The target was a DUF1491 family protein from Alphaproteobacteria, possibly a single domain of it.

Target sequence: MGLTTSFWLDALKWRAESAFAALYVIRRGDETAGAVLVKVVKPSGECVLYVPQRDETGERLWVVWKTAADEAEIDAYCERRAEDDPDLWIIAIEDREGRHFLEEPVEEV

Starting nanobody (VHH), numbered sequentially rather than by an antibody scheme: QVQLVESGGGLVQPGGSLRLSCAASGFTDDILVMAWFRQAPGKEREGVSWLIVKIGRTTYVDSVKDRFTISRHNANNTVYLQMNMLKPEDTAIYYCAASIGPDTGYRVSGYDYWGQGTQVTVSS

Predicted starting complex, target first:
Amino acid sequence: MGLTTSFWLDALKWRAESAFAALYVIRRGDETAGAVLVKVVKPSGECVLYVPQRDETGERLWVVWKTAADEAEIDAYCERRAEDDPDLWIIAIEDREGRHFLEEPVEEV
Amino acid sequence: QVQLVESGGGLVQPGGSLRLSCAASGFTDDILVMAWFRQAPGKEREGVSWLIVKIGRTTYVDSVKDRFTISRHNANNTVYLQMNMLKPEDTAIYYCAASIGPDTGYRVSGYDYWGQGTQVTVSS
């Protein structure tokens, strides 16, 4: 097992804050092994949701799941997933350039 | 009600081909991953192939790489497994599985929805 979820989130927060972005926790999940949904919000309100999945070796990759002009659509999705998984974390990054600061691969259509 | 229905199994000689189908219905949330698993007599259920639906990424275990192809038809929410150059060791019950949750991959525990399975027998 790699880093605990809480430690991994602390590292993500450090990276974001070092670049003058903000990271905040919308919903806390399991500190050891909870999956994390990452929402990135621009000042315009434009929003992207990153959802973790696994590759053939078991390593995490991130899927660009939704892009929306309105956070509400993304928040509704996240709330439904949290109802199904009590261990799930939901976090937001606010960044002027819409950067996610994830270090694992990010894939989209 | 959520339903996964496999079809296409059967008896085939070594070197032959079969195409399995899995029709998914009744899902109210987006399916994130569709997968094929198999269970040979006396063995544990193991992953064979999976597809991350949103991005179309396909993944295969080494023993079937270059022989099996997973694919999906968006219009009818059906996933296929084309199995070529079949060997006796491919004999197993093949299961379709689906996940609506993140972070699933190759592990059985990551899938909450399963079909009943379809038998594939490769015998001379």

The target's site centred on the strands and loop spanning Val51 to Lys66, bordered by a helix bearing Arg80 and Arg81 and an acidic tail containing Glu107 and Glu108. All structures and outcomes described here were computed, and none was measured in an assay. Each mutant was made from, and compared with, the best design up to that point, the incumbent.

## Mutant 1: L32F

The binder's Leu32, in CDR1, rested against the target's Trp65. L32F was predicted to reduce affinity sharply. The phenylalanine reached the target's Val51 and Gln53 as well, but the binder's Asp29 lost its salt bridge to target Arg81, suggesting that the bulky ring displaced the loop.

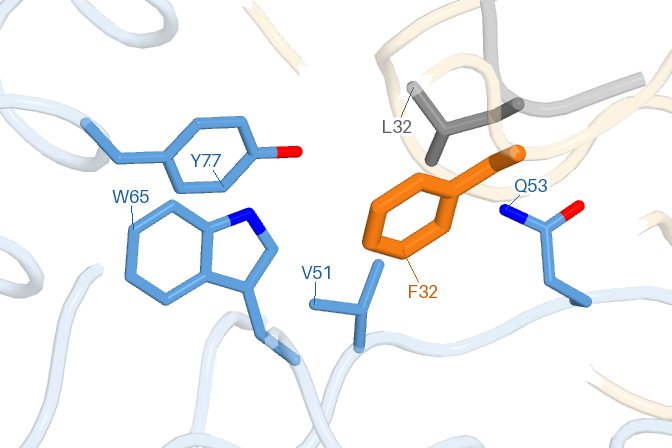
L32F beside target Val51, Gln53 and Trp65, with the old side chain gray, the new one orange and target residues blue. Throughout, dashed lines are the polar contacts of just the one model drawn; only those that persist from model to model count as bonds in the text.

## Mutant 2: D103P

In CDR3, Asp103 formed a backbone hydrogen bond with the target's Pro52 and a salt bridge with its Arg54. With D103P, predicted binding suffered severely. No reliable pose emerged, plausibly because proline has neither the charge nor a backbone NH.

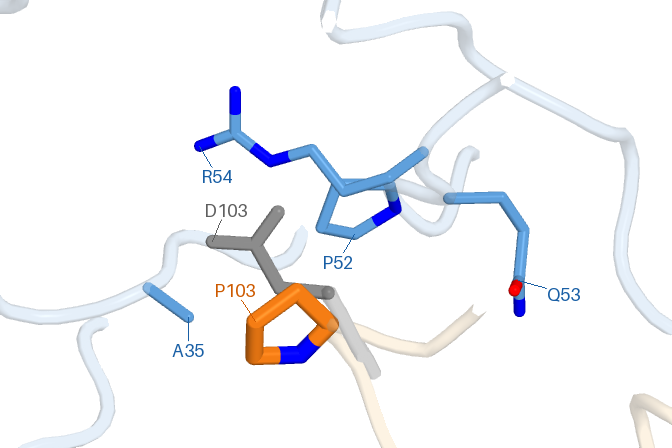
D103P with target Pro52 and Arg54.

## Mutant 3: T104Q

The binder's Thr104, also in CDR3, hydrogen-bonded to the target's Gln53. T104Q was predicted to disfavor complex formation. That bond gave way to a backbone bond with target Arg54, perhaps because the longer side chain fitted poorly.

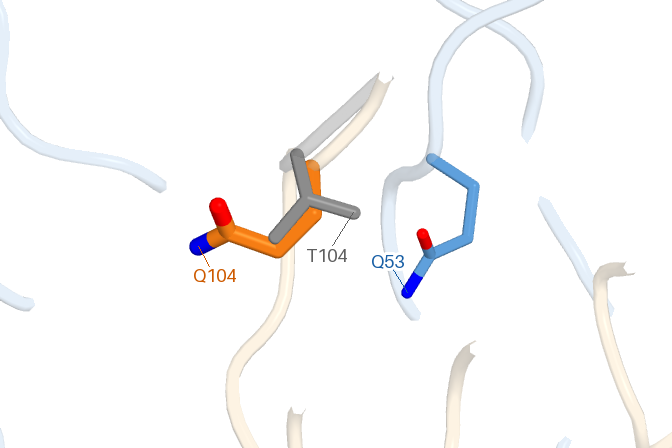
T104Q with target Gln53.

## Mutant 4: I52P

Ile52, in CDR2, lay against the target's Gln53. Introducing I52P was expected to weaken binding. Proline only grazed target Gln53 and Arg54, and the binder's Lys54 lost its hydrogen bond to the backbone of target Trp65, consistent with a distorted CDR2.

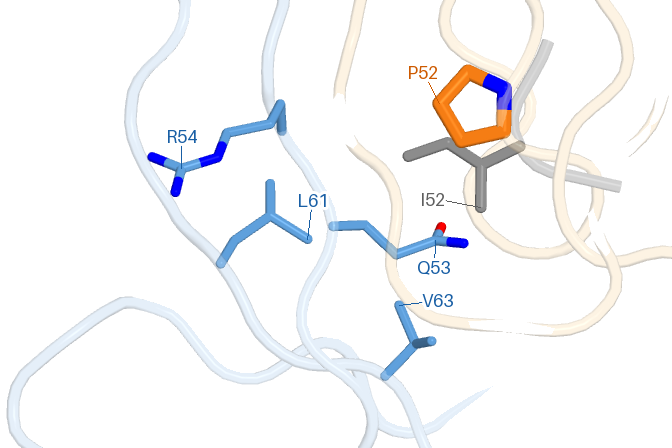
I52P with target Gln53 and Arg54.

## Mutant 5: R57V

Arg57, in CDR2, formed salt bridges with the target's Glu56 and Glu107 and leaned on its Leu61. The R57V complex was modelled to bind about as tightly as the incumbent. Valine made no lasting contact, but new backbone hydrogen bonds from CDR3 to target Tyr77 and Gln53 may have compensated.

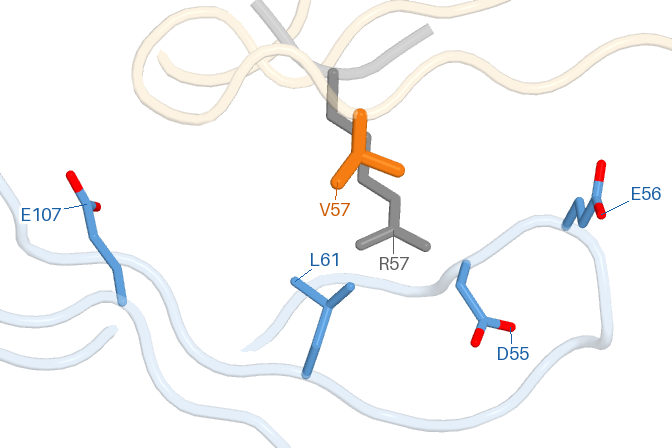
R57V with target Glu56, Leu61 and Glu107.

## Mutant 6: L32Q

This swap placed a polar amide where the binder's Leu32 met the target's Trp65. Carrying L32Q, the binder was essentially unchanged in predicted binding. Glutamine hydrogen-bonded to target Gln53 and Tyr77, while the binder's Asp29 lost both its salt bridges and Asp30 took over the one to target Arg80. The position apparently accommodated a flexible side chain better than a ring.

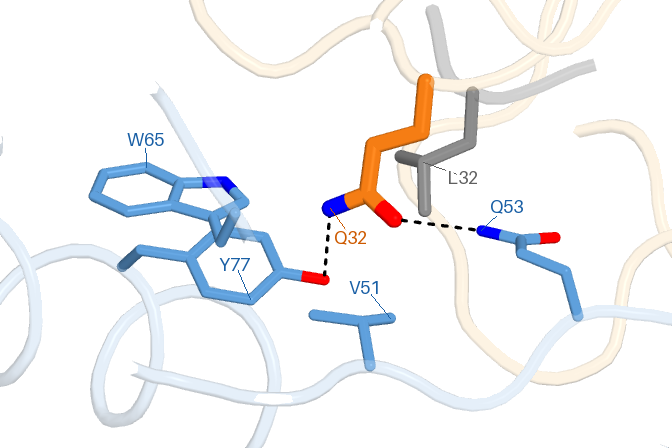
L32Q with target Gln53, Trp65 and Tyr77.

## Mutant 7: P102S

Pro102, in CDR3, sat against the target's Leu37 and Pro52. P102S was predicted to reduce affinity. Serine still met target Pro52 and hydrogen-bonded to Arg81, but gave up Leu37. The new bond probably could not replace proline's nonpolar surface and rigidity.

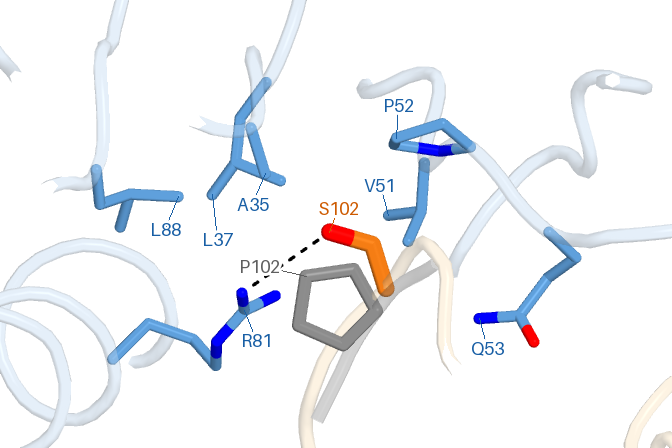
P102S with target Leu37, Pro52 and Arg81.

## Mutant 8: G101P

Gly101, in CDR3, only brushed the target's Gln53. With G101P, computed binding suffered greatly. The mutant could not be placed with confidence, possibly because the loop needed a backbone conformation open to glycine but closed to proline.

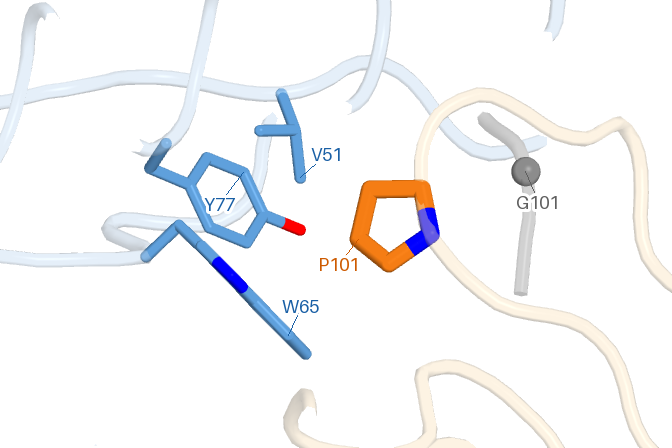
G101P with target Val51, Trp65 and Tyr77.

## Mutant 9: V53T

Val53, in CDR2, had no persistent contact with the target. V53T was predicted to favor complex formation, and this mutant became the incumbent. Threonine, similar in shape but polar, also stayed clear of the target, so the contacts did not explain the gain.

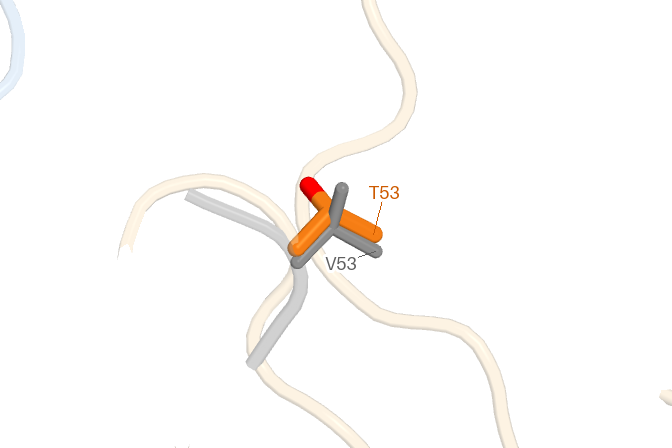
V53T, with no target residue near enough to be drawn.

## Mutant 10: I55V

Ile55, in CDR2, packed against the target's Val63, Glu107 and Glu108. Introducing I55V was expected to leave binding about the same, and the swap was not kept. Valine retained both glutamates but no longer reached Val63, seemingly at little cost.

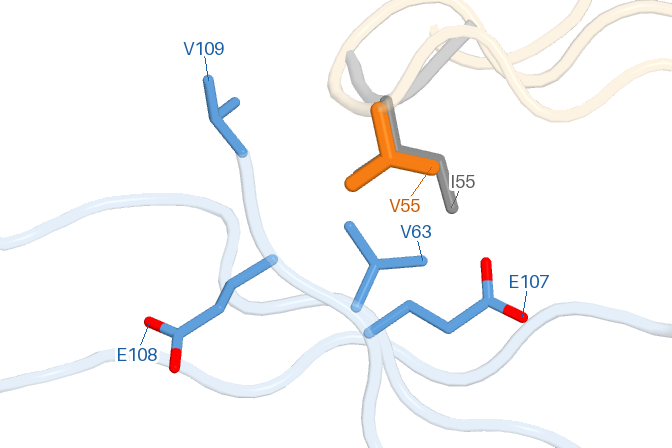
I55V with target Val63, Glu107 and Glu108.

## Mutant 11: R107G

The binder's Arg107, in CDR3, made no stable contact with the target. The R107G complex was modelled to bind more tightly than the incumbent, which it replaced. Glycine did not engage the target either, but the binder's neighbouring Tyr106 now lay against target Asp55 and hydrogen-bonded to the backbone of Arg54 and Asp55. Added flexibility may have let the tyrosine settle there, outweighing the loss of the hydrogen bond from the binder's Thr104 side chain.

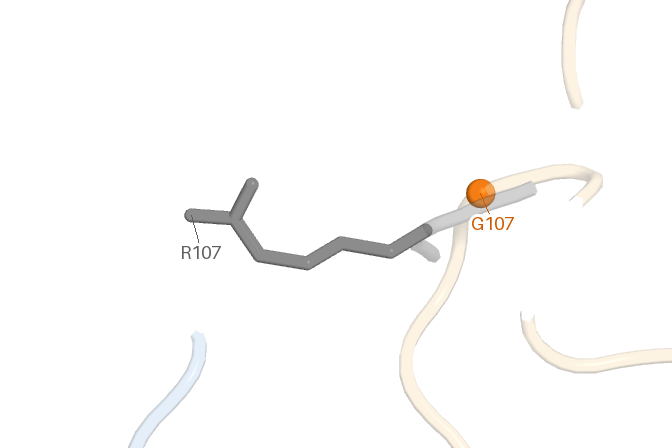
R107G, with no target residue near enough to be drawn.

## Mutant 12: D29Y

Asp29, in CDR1, packed against the target's Arg80 and Arg81 and formed salt bridges with both. Carrying D29Y, the binder was impaired in predicted binding. Tyrosine lay against target Arg80 and hydrogen-bonded to Asp84, but a neutral ring was presumably a poorer partner for two arginines.

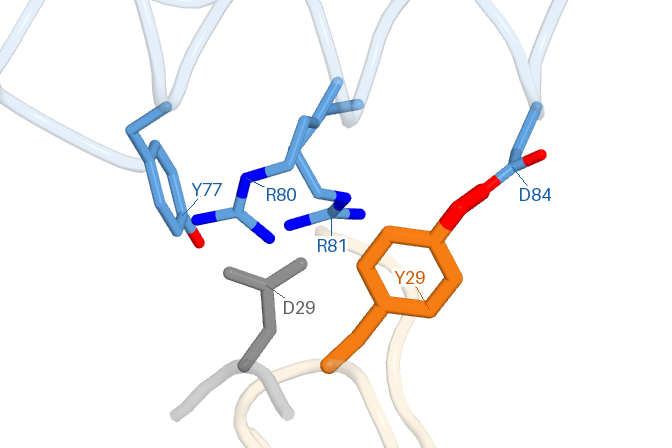
D29Y with target Arg80, Arg81 and Asp84.

## Mutant 13: R57S

The binder's Arg57 still bridged the target's Glu56 and Glu107 and touched its Leu61. R57S was predicted to reduce affinity. Serine held none of these, and the binder's Ile55 and Tyr106 lost packing on target Glu108 and Asp55, respectively. Valine had forfeited the same salt bridges without penalty in an earlier background, so the difference may have lain in the absence of compensating contacts here.

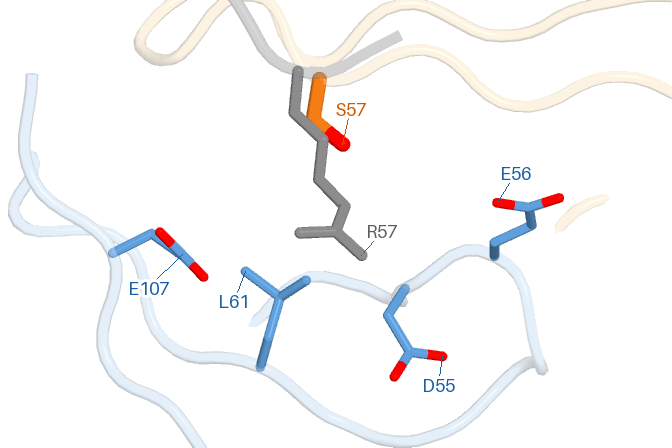
R57S with target Glu56, Leu61 and Glu107.

## Mutant 14: I55V

This swap was repeated on the V53T/R107G incumbent, whose Ile55 still touched the target's Val63, Glu107 and Glu108. Predicted binding improved, and I55V was carried forward. Valine kept all three contacts, while the binder's Lys54 reached target Val109 and its Asp30 hydrogen-bonded to target Trp65. The smaller side chain may have allowed a closer fit, though evidently not in every background.

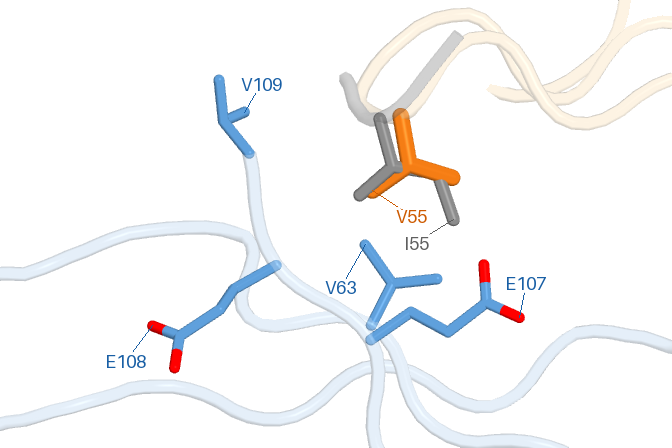
I55V with target Val63, Glu107, Glu108 and Val109.

## Mutant 15: S99L

Ser99, in CDR3, had no sustained contact with the target. S99L was predicted to disfavor complex formation strongly. Leucine scarcely met target Gln53, while the binder's Asp29 lost its packing on target Arg80 and Arg81. The added bulk may have shifted the loops.

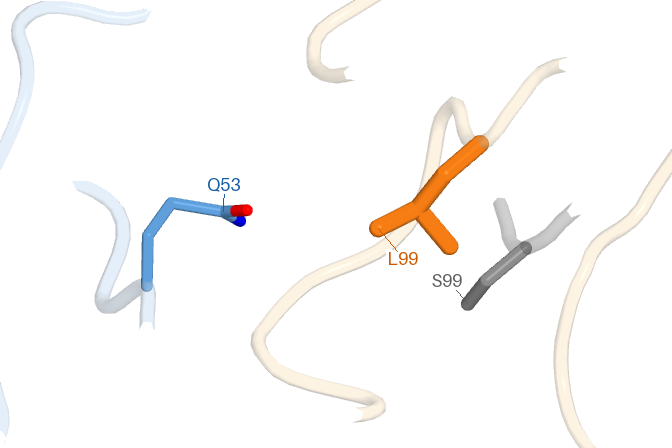
S99L with target Gln53.

## Mutant 16: I52F

The binder's Ile52 still rested on the target's Gln53. Introducing I52F was expected to leave binding about the same. Phenylalanine kept that contact, and gains at target Tyr77 apparently balanced losses in CDR1. Unlike proline, the ring seemed an adequate substitute.

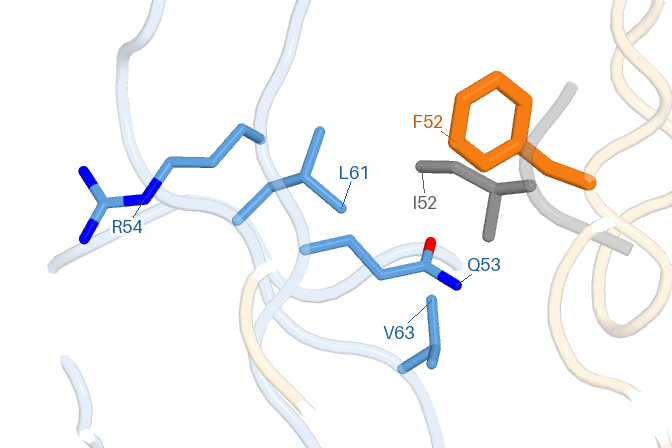
I52F with target Gln53.

## Mutant 17: T104S

By this stage the binder's Thr104 only skimmed the target's Gln53 and Arg54. The T104S complex was modelled to bind about as tightly as the incumbent. Ser104 made a backbone hydrogen bond to target Gln53, although the binder's Asp30 lost its bonds to target Trp65 and Lys66. A small hydroxyl side chain seemed sufficient here.

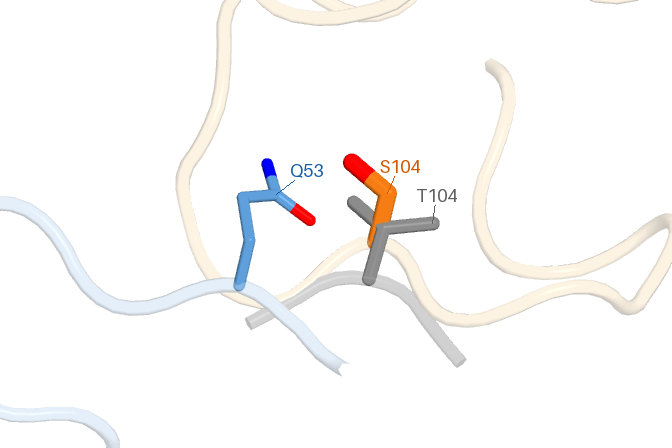
T104S with target Gln53.

## The resulting design

The best design was V53T/I55V/R107G, predicted with a confident interface to bind far better than the starting nanobody.

Final sequence: QVQLVESGGGLVQPGGSLRLSCAASGFTDDILVMAWFRQAPGKEREGVSWLITKVGRTTYVDSVKDRFTISRHNANNTVYLQMNMLKPEDTAIYYCAASIGPDTGYGVSGYDYWGQGTQVTVSS

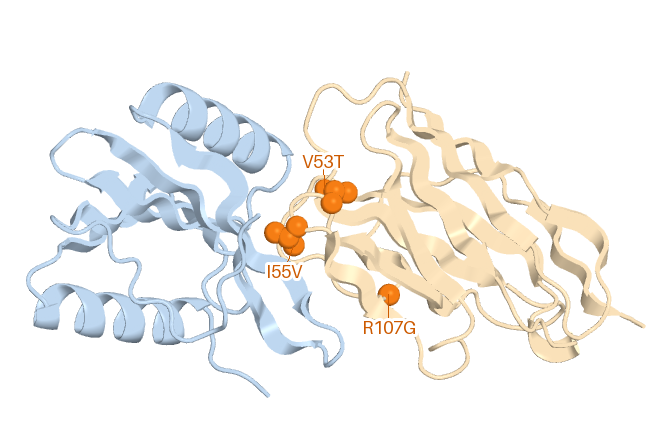
The final complex, with the target pale blue, the binder pale orange and the side chains that differ from the start as orange spheres.

The predictions favored a binder whose CDR3 followed the target from Pro52 to Glu56. In that loop they preferred Pro102 against the target's Leu37 and Pro52, Asp103 paired with its Arg54, a small side chain at 104, and Gly107 beside a Tyr106 lying along the target backbone.

In CDR1, they favored an acidic residue facing the target's Arg80 and Arg81, with leucine or glutamine at 32. In CDR2, the interface rested on isoleucine or phenylalanine at 52, Lys54 against the target's Trp65, and a compact branched residue at 55. Arg57 complemented the target's Glu56 and Glu107, although one background tolerated valine there, and Thr53 helped without touching the target.

The predictions disfavored proline at binder positions 52, 101 and 103, serine at 57 and 102, aromatic rings at 29 and 32, and the larger side chains tried at 99 and 104.